The target is an AMIN domain-containing protein from Bdellovibrionales.

Target sequence: MFKQAIKLLLALTVAQSVWSLDRMRIVSETSCKPIKVNLALGMTTQLVFDQTPKLTLYADKIHFKISTNKVSKRSLAIIPDIKMREIESLRSTTKGHFAQGLDKSFHTNLFVFFEGNAQLMFDLRFVEKEKADYIVKITQVFNEDCVL

Starting minibinder sequence: SSYAALLRNPKSPADVRFYRELARRIAAYIRAQDPGLTDAEVERRIDELLEENAEDFNAYRDSLRAQ

Computed backbone of the complex, before any changes:
């Protein structure tokens, strides 16, 4: 009885941990290639770094809001901001392929610069809501080709 | 505009190096997305990016000059 209850509790704990890990993704920076960030409407995605960003540049200030975390200076919050009329238009034209329609219509790059000319590049892309990132933790690895 | 103006009238050699490296990396990304762009079109897009982000860009540039 006691051993069976412990195994059941452990199984439940593992299942919950796996589910949480599906929403947190760890990325080792190993090149100058853009890192894909998976977004969805109604979801905030955080980028977490091992250094404080010094400069953030992105092109689409209308459909994406990117802000610093007041509690942690080593993170950025990415919030899609697509107006309801644009959402309704896409729903009527994509006929059930809404996430693909969002991705084709709205995407932007994001450049993040750190101390010492280190940088990361990101592609902000829309996906199905169940595949979106909650947290992307960036583990920095020096790449001499990217640092100048 | 702001990118071209900064290159024509830099405050220091460090500014020139910073802008050239920044521009080189952004340009590589732009050309990967749109391979048919001319150099002038790529430069204009970089200038637009920096102008869209001017407040943060100028603050960071000024912080480097204080070193």
């Amino acid at each position: 009885m006691f051993k069976q209850a412990i195994k059941l509790l452990l199984a439940l704990t593992v299942a919950q941990s796996v589910w949480s890990l599906d929403r947190m993704r760890i990325v080792s920076e190993t090149s100058c290639k853009p890192i894909k960030v998976n977004l969805a409407l109604g979801m905030t995605t955080q980028l977490v770094f091992d250094q404080t960003p010094k400069l953030t540049l992105y092109a689409d200030k209308i459909h994406f809001k990117i802000s610093t975390n007041k509690v942690s200076k080593r993170s950025l919050a990415i919030i899609p901001d697509i107006k309801m009329r644009e959402i309704e238009s896409l729903r009527s034209t994509t006929k059930g392929h809404f996430a693909q329609g969002l991705d084709k219509s709205f995407h932007t790059n994001l450049f993040v610069f750190f101390e010492g000319n280190a940088q990361l590049m990101f592609d902000l892309r829309f996906v199905e809501k169940e595949k979106a990132d909650y947290i992307v933790k960036i583990t920095q690895v020096f790449n001499e080709d990217c640092v100048l | 505009s702001s990118y071209a103006a900064l290159l024509r009238n830099p405050k220091s050699p460090a500014d020139v190096r910073f802008y050239r490296e920044l521009a080189r990396r952004i340009a590589a990304y732009i050309r990967a997305q749109d391979p048919g762009l001319t150099d002038a079109e790529v430069e204009r897009r970089i200038d637009e990016l920096l102008e869209e982000n001017a407040e943060d860009f100028n603050a960071y540039r000024d912080s480097l000059r204080a070193q």

All structures and binding effects described here are computed predictions, not measurements.

## Step 1: Leu49

Leu49, on the binder's second helix, rests against the target's Leu57, Tyr58, Ala59 and Phe111. Would isoleucine in its place leave binding unaffected?

Prediction: No, binding is expected to drop. No reliable bound structure emerges, so leucine stays. The two side chains are equal in size, which suggests that the position of the branch matters.

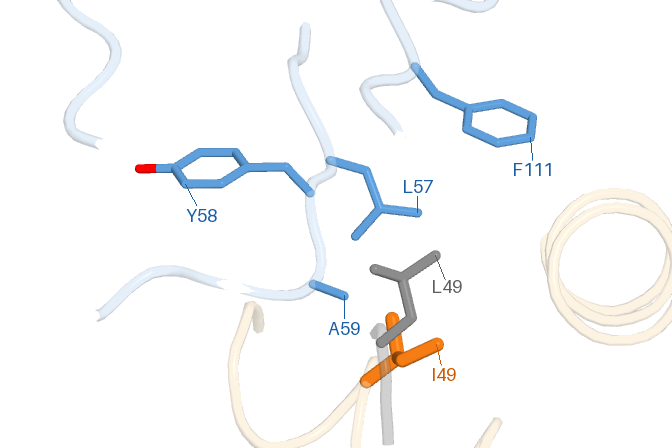
Isoleucine (orange) in place of Leu49 (gray), with target residues Leu57, Tyr58, Ala59 and Phe111 (blue). The close-ups each come from a single predicted structure, whose polar contacts are dashed; some don't hold up in repeat predictions, and the text doesn't count them.

## Step 2: Ile26

Ile26, on the binder's first helix, contacts the target's Phe111. Is the effect of phenylalanine in its place positive, negative or null?

Prediction: Negative. The variant cannot be placed on the target with confidence, perhaps because the rigid ring needs more room than the site offers.

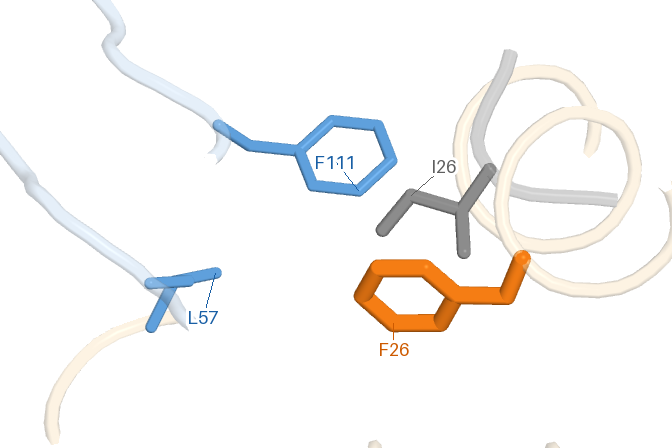
Phenylalanine in place of Ile26, with target Leu57 and Phe111.

## Step 3: Asn53

The binder's Asn53, on the second helix, lies against target Leu57 and hydrogen-bonds to Lys61 and the backbone of Tyr58. Is aspartate in its place likely to be harmful?

Prediction: Yes, likely harmful. No convincing complex forms. Aspartate keeps the shape but lacks the amide's hydrogen-bond donor, which the target backbone may need.

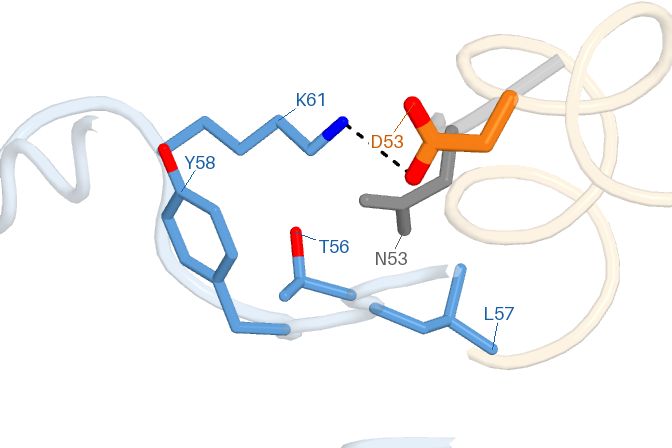
Aspartate in place of Asn53, with target Thr56, Leu57, Tyr58 and Lys61.

## Step 4: Glu21

Glu21, on the binder's first helix, has no lasting contact with the target. Would a variant with alanine here outcompete the best design so far?

Prediction: Plausibly not; they look evenly matched. Alanine only grazes target Gln119, so little seems gained or lost. Glutamate stays.

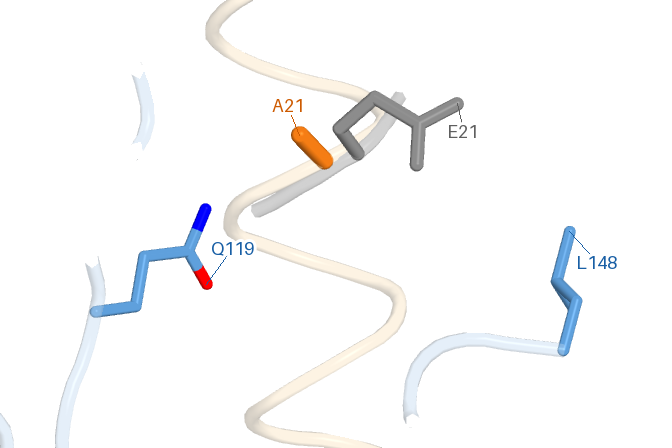
Alanine in place of Glu21, with target Gln119 and Leu148.

## Step 5: Leu49

Would phenylalanine in place of Leu49, amid the target's Leu57, Tyr58, Ala59 and Phe111, be a setback for this binder?

Prediction: Yes, modelled binding worsens. The binder's placement becomes uncertain. The ring is hydrophobic, but probably too bulky for a space that suits leucine.

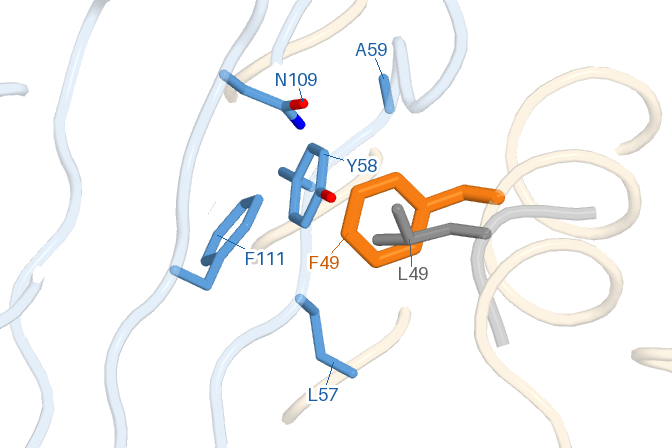
Phenylalanine in place of Leu49, with target Leu57, Tyr58, Ala59, Asn109 and Phe111.

## Step 6: Leu49

How would serine in place of the binder's Leu49, against that same target patch, affect complex formation?

Prediction: Complex formation is disfavoured. Again there is no dependable bound arrangement. Small, polar serine likely leaves the hydrophobic patch poorly covered.

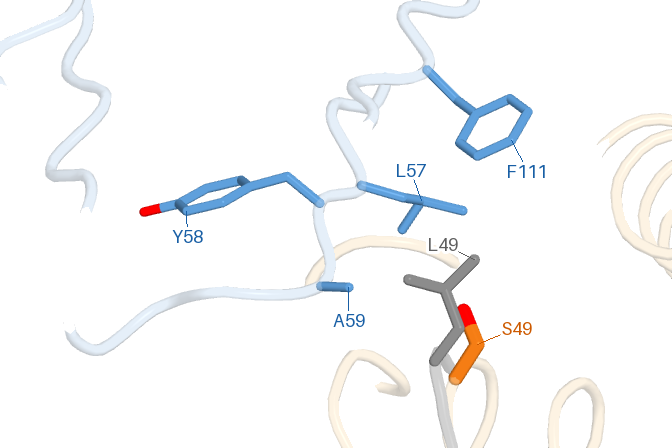
Serine in place of Leu49, overlaid on the earlier design's pose, with target Leu57, Tyr58, Ala59 and Phe111.

## Step 7: Glu52

Glu52, on the binder's second helix, brushes the target's Tyr58, Ala59 and Lys61. Is it true that alanine in its place would leave binding unaffected?

Prediction: No, binding is expected to rise, and Ala52 is carried forward. It brushes the same loop residues, while binder Tyr29 gains contact with target Cys146. Alanine may help by stabilizing the helix or by removing bulk beside the loop.

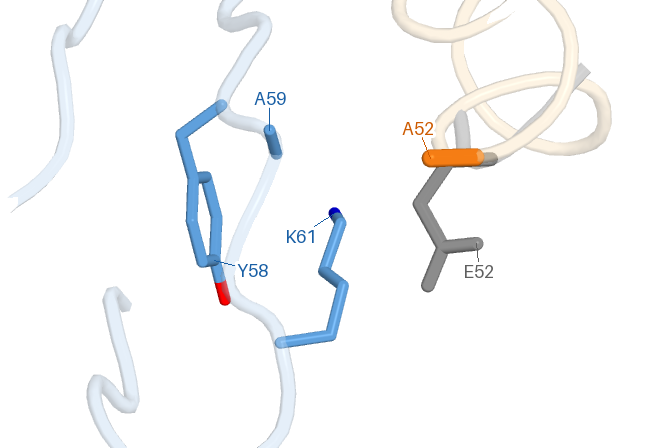
Alanine in place of Glu52, with target Tyr58, Ala59 and Lys61.

## Step 8: Ile26

In the best design so far, Ile26 touches both Phe111 and Phe113 of the target. Is the effect of valine in its place positive, negative or null?

Prediction: Negative. Valine reaches only Phe111, and the binder shifts. Its Phe18, Leu22 and Arg25 pick up target Leu55, Leu57 and Cys146, respectively. However, Arg25 loses its packing and hydrogen bond with target Asn117, and binder Tyr29 leaves target Cys32. Isoleucine's extra carbon seems to help seat the helix.

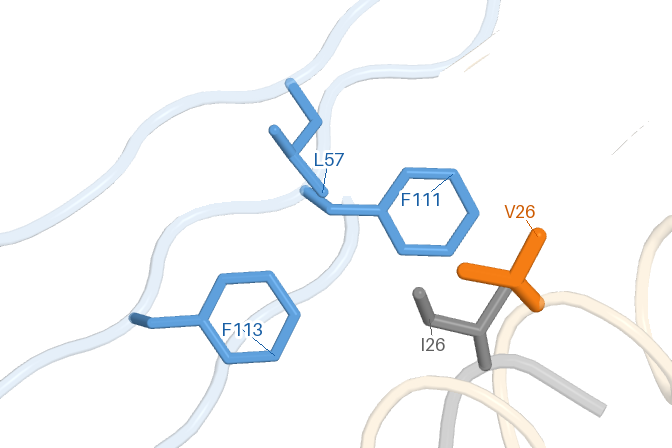
Valine in place of Ile26, with target Leu57, Phe111 and Phe113.

## Step 9: Glu21

The binder's Glu21 still has no regular partner on the target. Is leucine in its place likely to be harmful?

Prediction: Yes, likely harmful. Leucine finds no partner either, and binder Tyr29 loses target Cys146. The local contacts do not explain why leucine fares badly where alanine is tolerated.

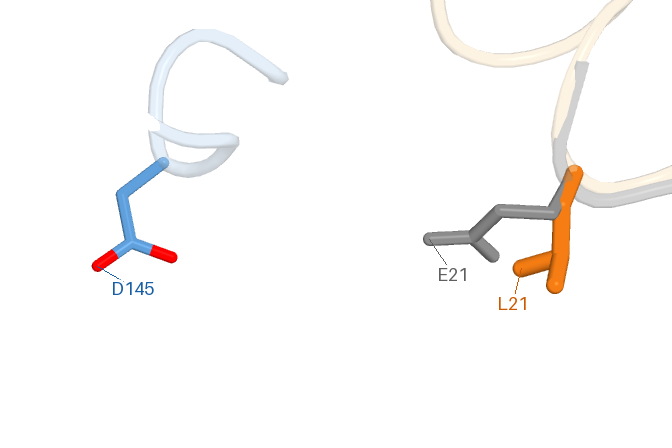
Leucine in place of Glu21, with target Asp145.

## Step 10: Gln33 and Leu50

Gln33, on the binder's first helix, sits against target Pro34, while Leu50, on its second, skims target Leu57. Would a variant with histidine in place of Gln33 and valine in place of Leu50 outcompete the best design so far?

Prediction: No, plausibly it would lose. His33 keeps Pro34 and adds target Met121, and binder Leu22 gains target Leu55, but Val50 makes no consistent contact. Either substitution could be responsible, and neither is kept.

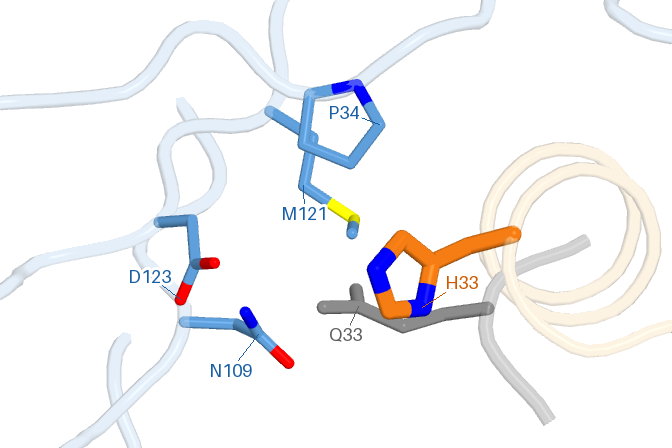
Histidine in place of Gln33, with target Pro34, Asn109, Met121 and Asp123.

## Step 11: Glu21 and Tyr29

On the binder's first helix, Glu21 is unengaged, while Tyr29 meets target Cys32, Phe111, Gln119, Leu120, Met121 and Cys146. Would lysine in place of Glu21, with phenylalanine in place of Tyr29, be a step backward?

Prediction: No, more like standing still, and neither is adopted. Lys21 grazes target Asn117, and Phe29 retains every partner except Cys146. The tyrosine hydroxyl appears dispensable, unless the substitutions offset each other.

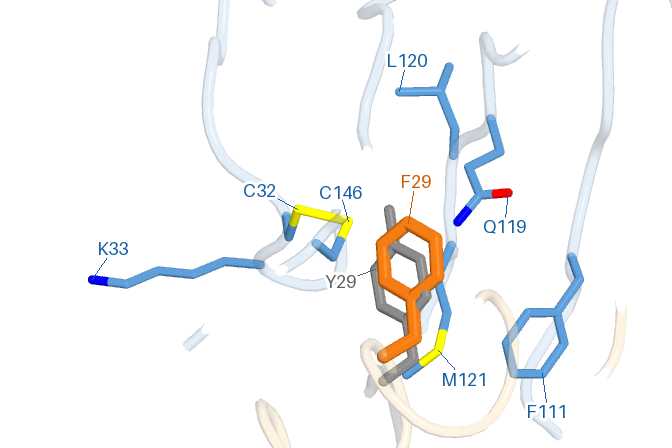
Phenylalanine in place of Tyr29, with target residues including Cys32, Phe111, Gln119, Met121 and Cys146.

## Step 12: Asp56

Asp56, on the binder's second helix, lightly touches target Leu55 and Thr56. What would glutamine in its place do to complex formation?

Prediction: Complex formation is disfavoured. Glutamine skims target Leu55 and Lys61, while binder Ile26 and Tyr29 lose target Phe113 and Cys146, respectively. Removing a negative charge near Lys61 may contribute.

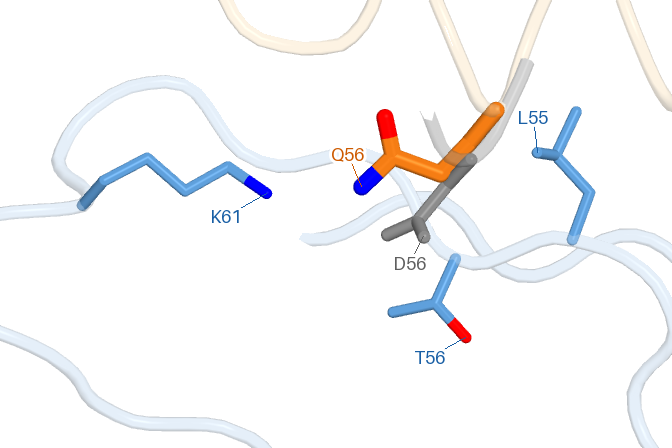
Glutamine in place of Asp56, with target Leu55, Thr56 and Lys61.

## Step 13: Ala28 and Tyr29

On the binder's first helix, Ala28 contacts target Leu148, and Tyr29 covers the patch around target Phe111 and Met121. Would isoleucine in place of Ala28, with leucine in place of Tyr29, leave binding unaffected?

Prediction: No, binding is expected to rise, and both are carried forward. Ile28 keeps Leu148, and Leu29 holds target Cys32, Phe111, Gln119 and Met121 while releasing Leu120 and Cys146. Binder Leu22, Ile30 and Ala32 gain target Leu55, Phe111 and Cys32, respectively, although Arg25 loses its hydrogen bond to the target's Asn117 backbone. The helix may settle more snugly, but neither substitution can be credited alone.

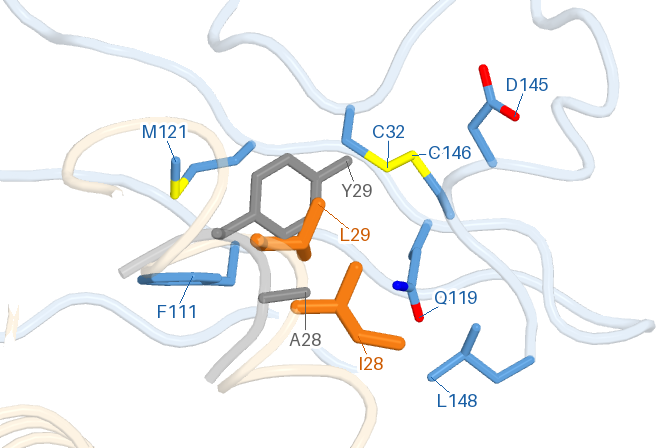
Isoleucine in place of Ala28 and leucine in place of Tyr29, with target residues including Cys32, Phe111, Gln119, Met121 and Leu148.

## Step 14: Phe57

Phe57, on the binder's second helix, makes only glancing contact with target Leu55. Is the effect of valine in its place positive, negative or null?

Prediction: Positive, by a wide margin, and Val57 joins the best design so far. It lightly touches target Leu55 and Leu57, while binder Ile26 loses target Phe113. These contacts do not explain so large a gain; relief of crowding is one possibility.

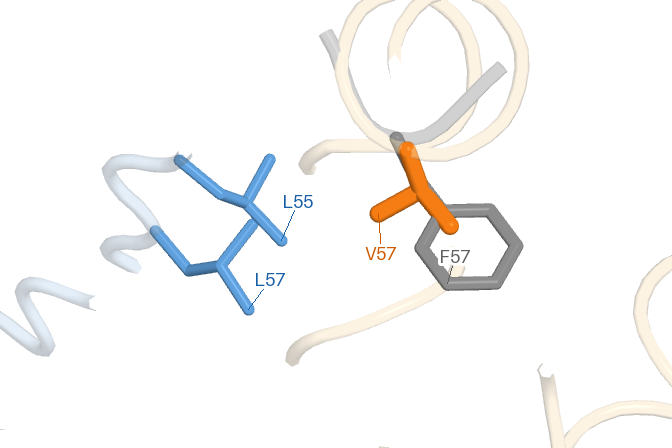
Valine in place of the binder's Phe57, with target Leu55 and Leu57.

## Step 15: Leu49

The binder's Leu49 still nestles against target Leu57, Tyr58, Ala59 and Phe111. Is aspartate in its place likely to be harmful?

Prediction: Yes, likely harmful. Aspartate retains only Phe111. It is probably too short to fill the site, and its charge would be costly to bury there.

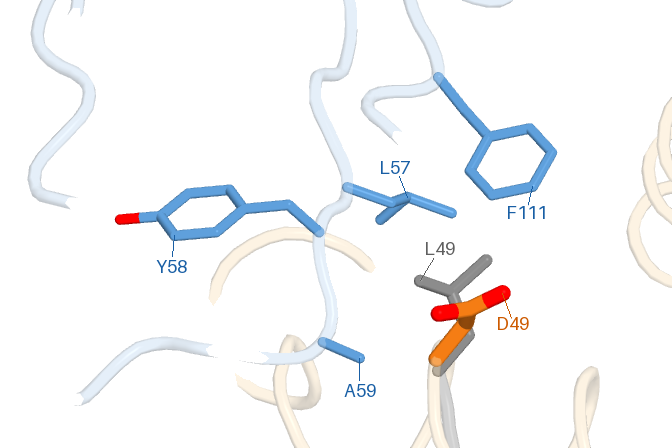
Aspartate in place of Leu49, with target Leu57, Tyr58, Ala59 and Phe111.

## Step 16: Ile26

The binder's Ile26 now rests on target Phe111 alone. Would a variant with tyrosine here outcompete the best design so far?

Prediction: No, plausibly it would lose heavily. Tyrosine still meets Phe111, but the backbone of binder Arg25 loses its hydrogen bond to target Gln119, and binder Glu48 and Leu49 both lose target Ala59. The large ring may wedge the surfaces apart.

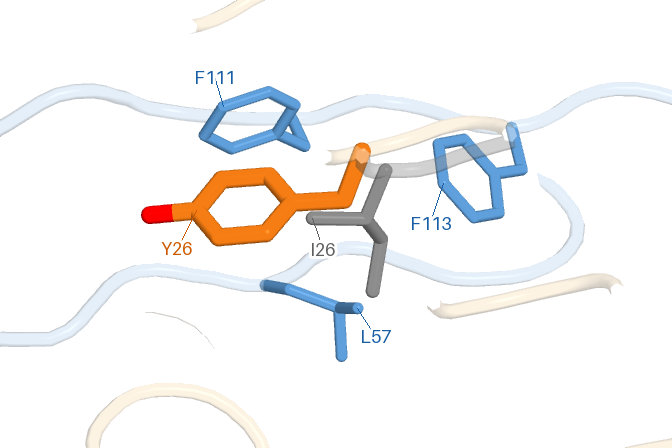
Tyrosine in place of Ile26, with target Leu57, Phe111 and Phe113.

## What the target wants

The best design overall carries Ile28, Leu29, Ala52 and Val57. It is predicted to bind far better than the start, with a confidently modelled interface.

Final sequence: SSYAALLRNPKSPADVRFYRELARRIAILIRAQDPGLTDAEVERRIDELLEANAEDVNAYRDSLRAQ

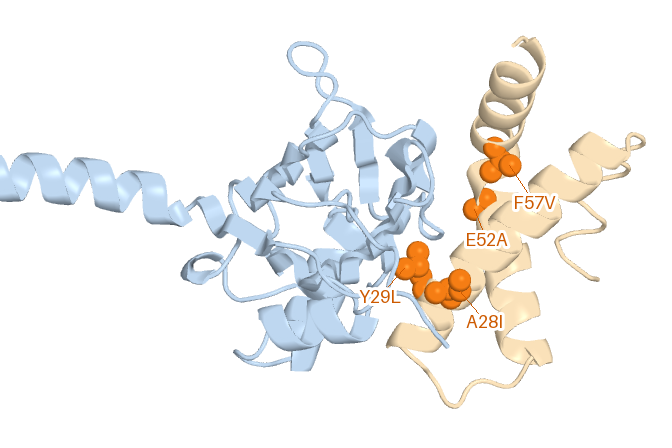
The final complex, with the target pale blue, the binder pale orange and side chains that differ from the start as orange spheres.

The predictions favour medium-sized aliphatic side chains over the target's hydrophobic strands. Binder Ile26, Leu29, Ile30 and Leu49 surround target Phe111, while Leu22 covers target Leu55 and Phe113. Fit appears strict at Ile26 and Leu49, where every replacement tried fares worse, even close relatives.

Polar contacts flank this core. Binder Asn53 hydrogen-bonds to target Lys61 and the Tyr58 backbone, Arg25 to target Gln119 and the Ala118 backbone, and Gln33 to target Asn109. Of these, only Asn53 is varied alone, and its amide is favoured over a carboxylate.

At the binder's lightly touching positions 52 and 57, the predictions favour the smaller alanine and valine, and they support Ile28 and Leu29 as a pair. They argue against aromatic or shortened side chains at 26 and 49, small polar or acidic ones at 49, leucine at 21 and glutamine at 56.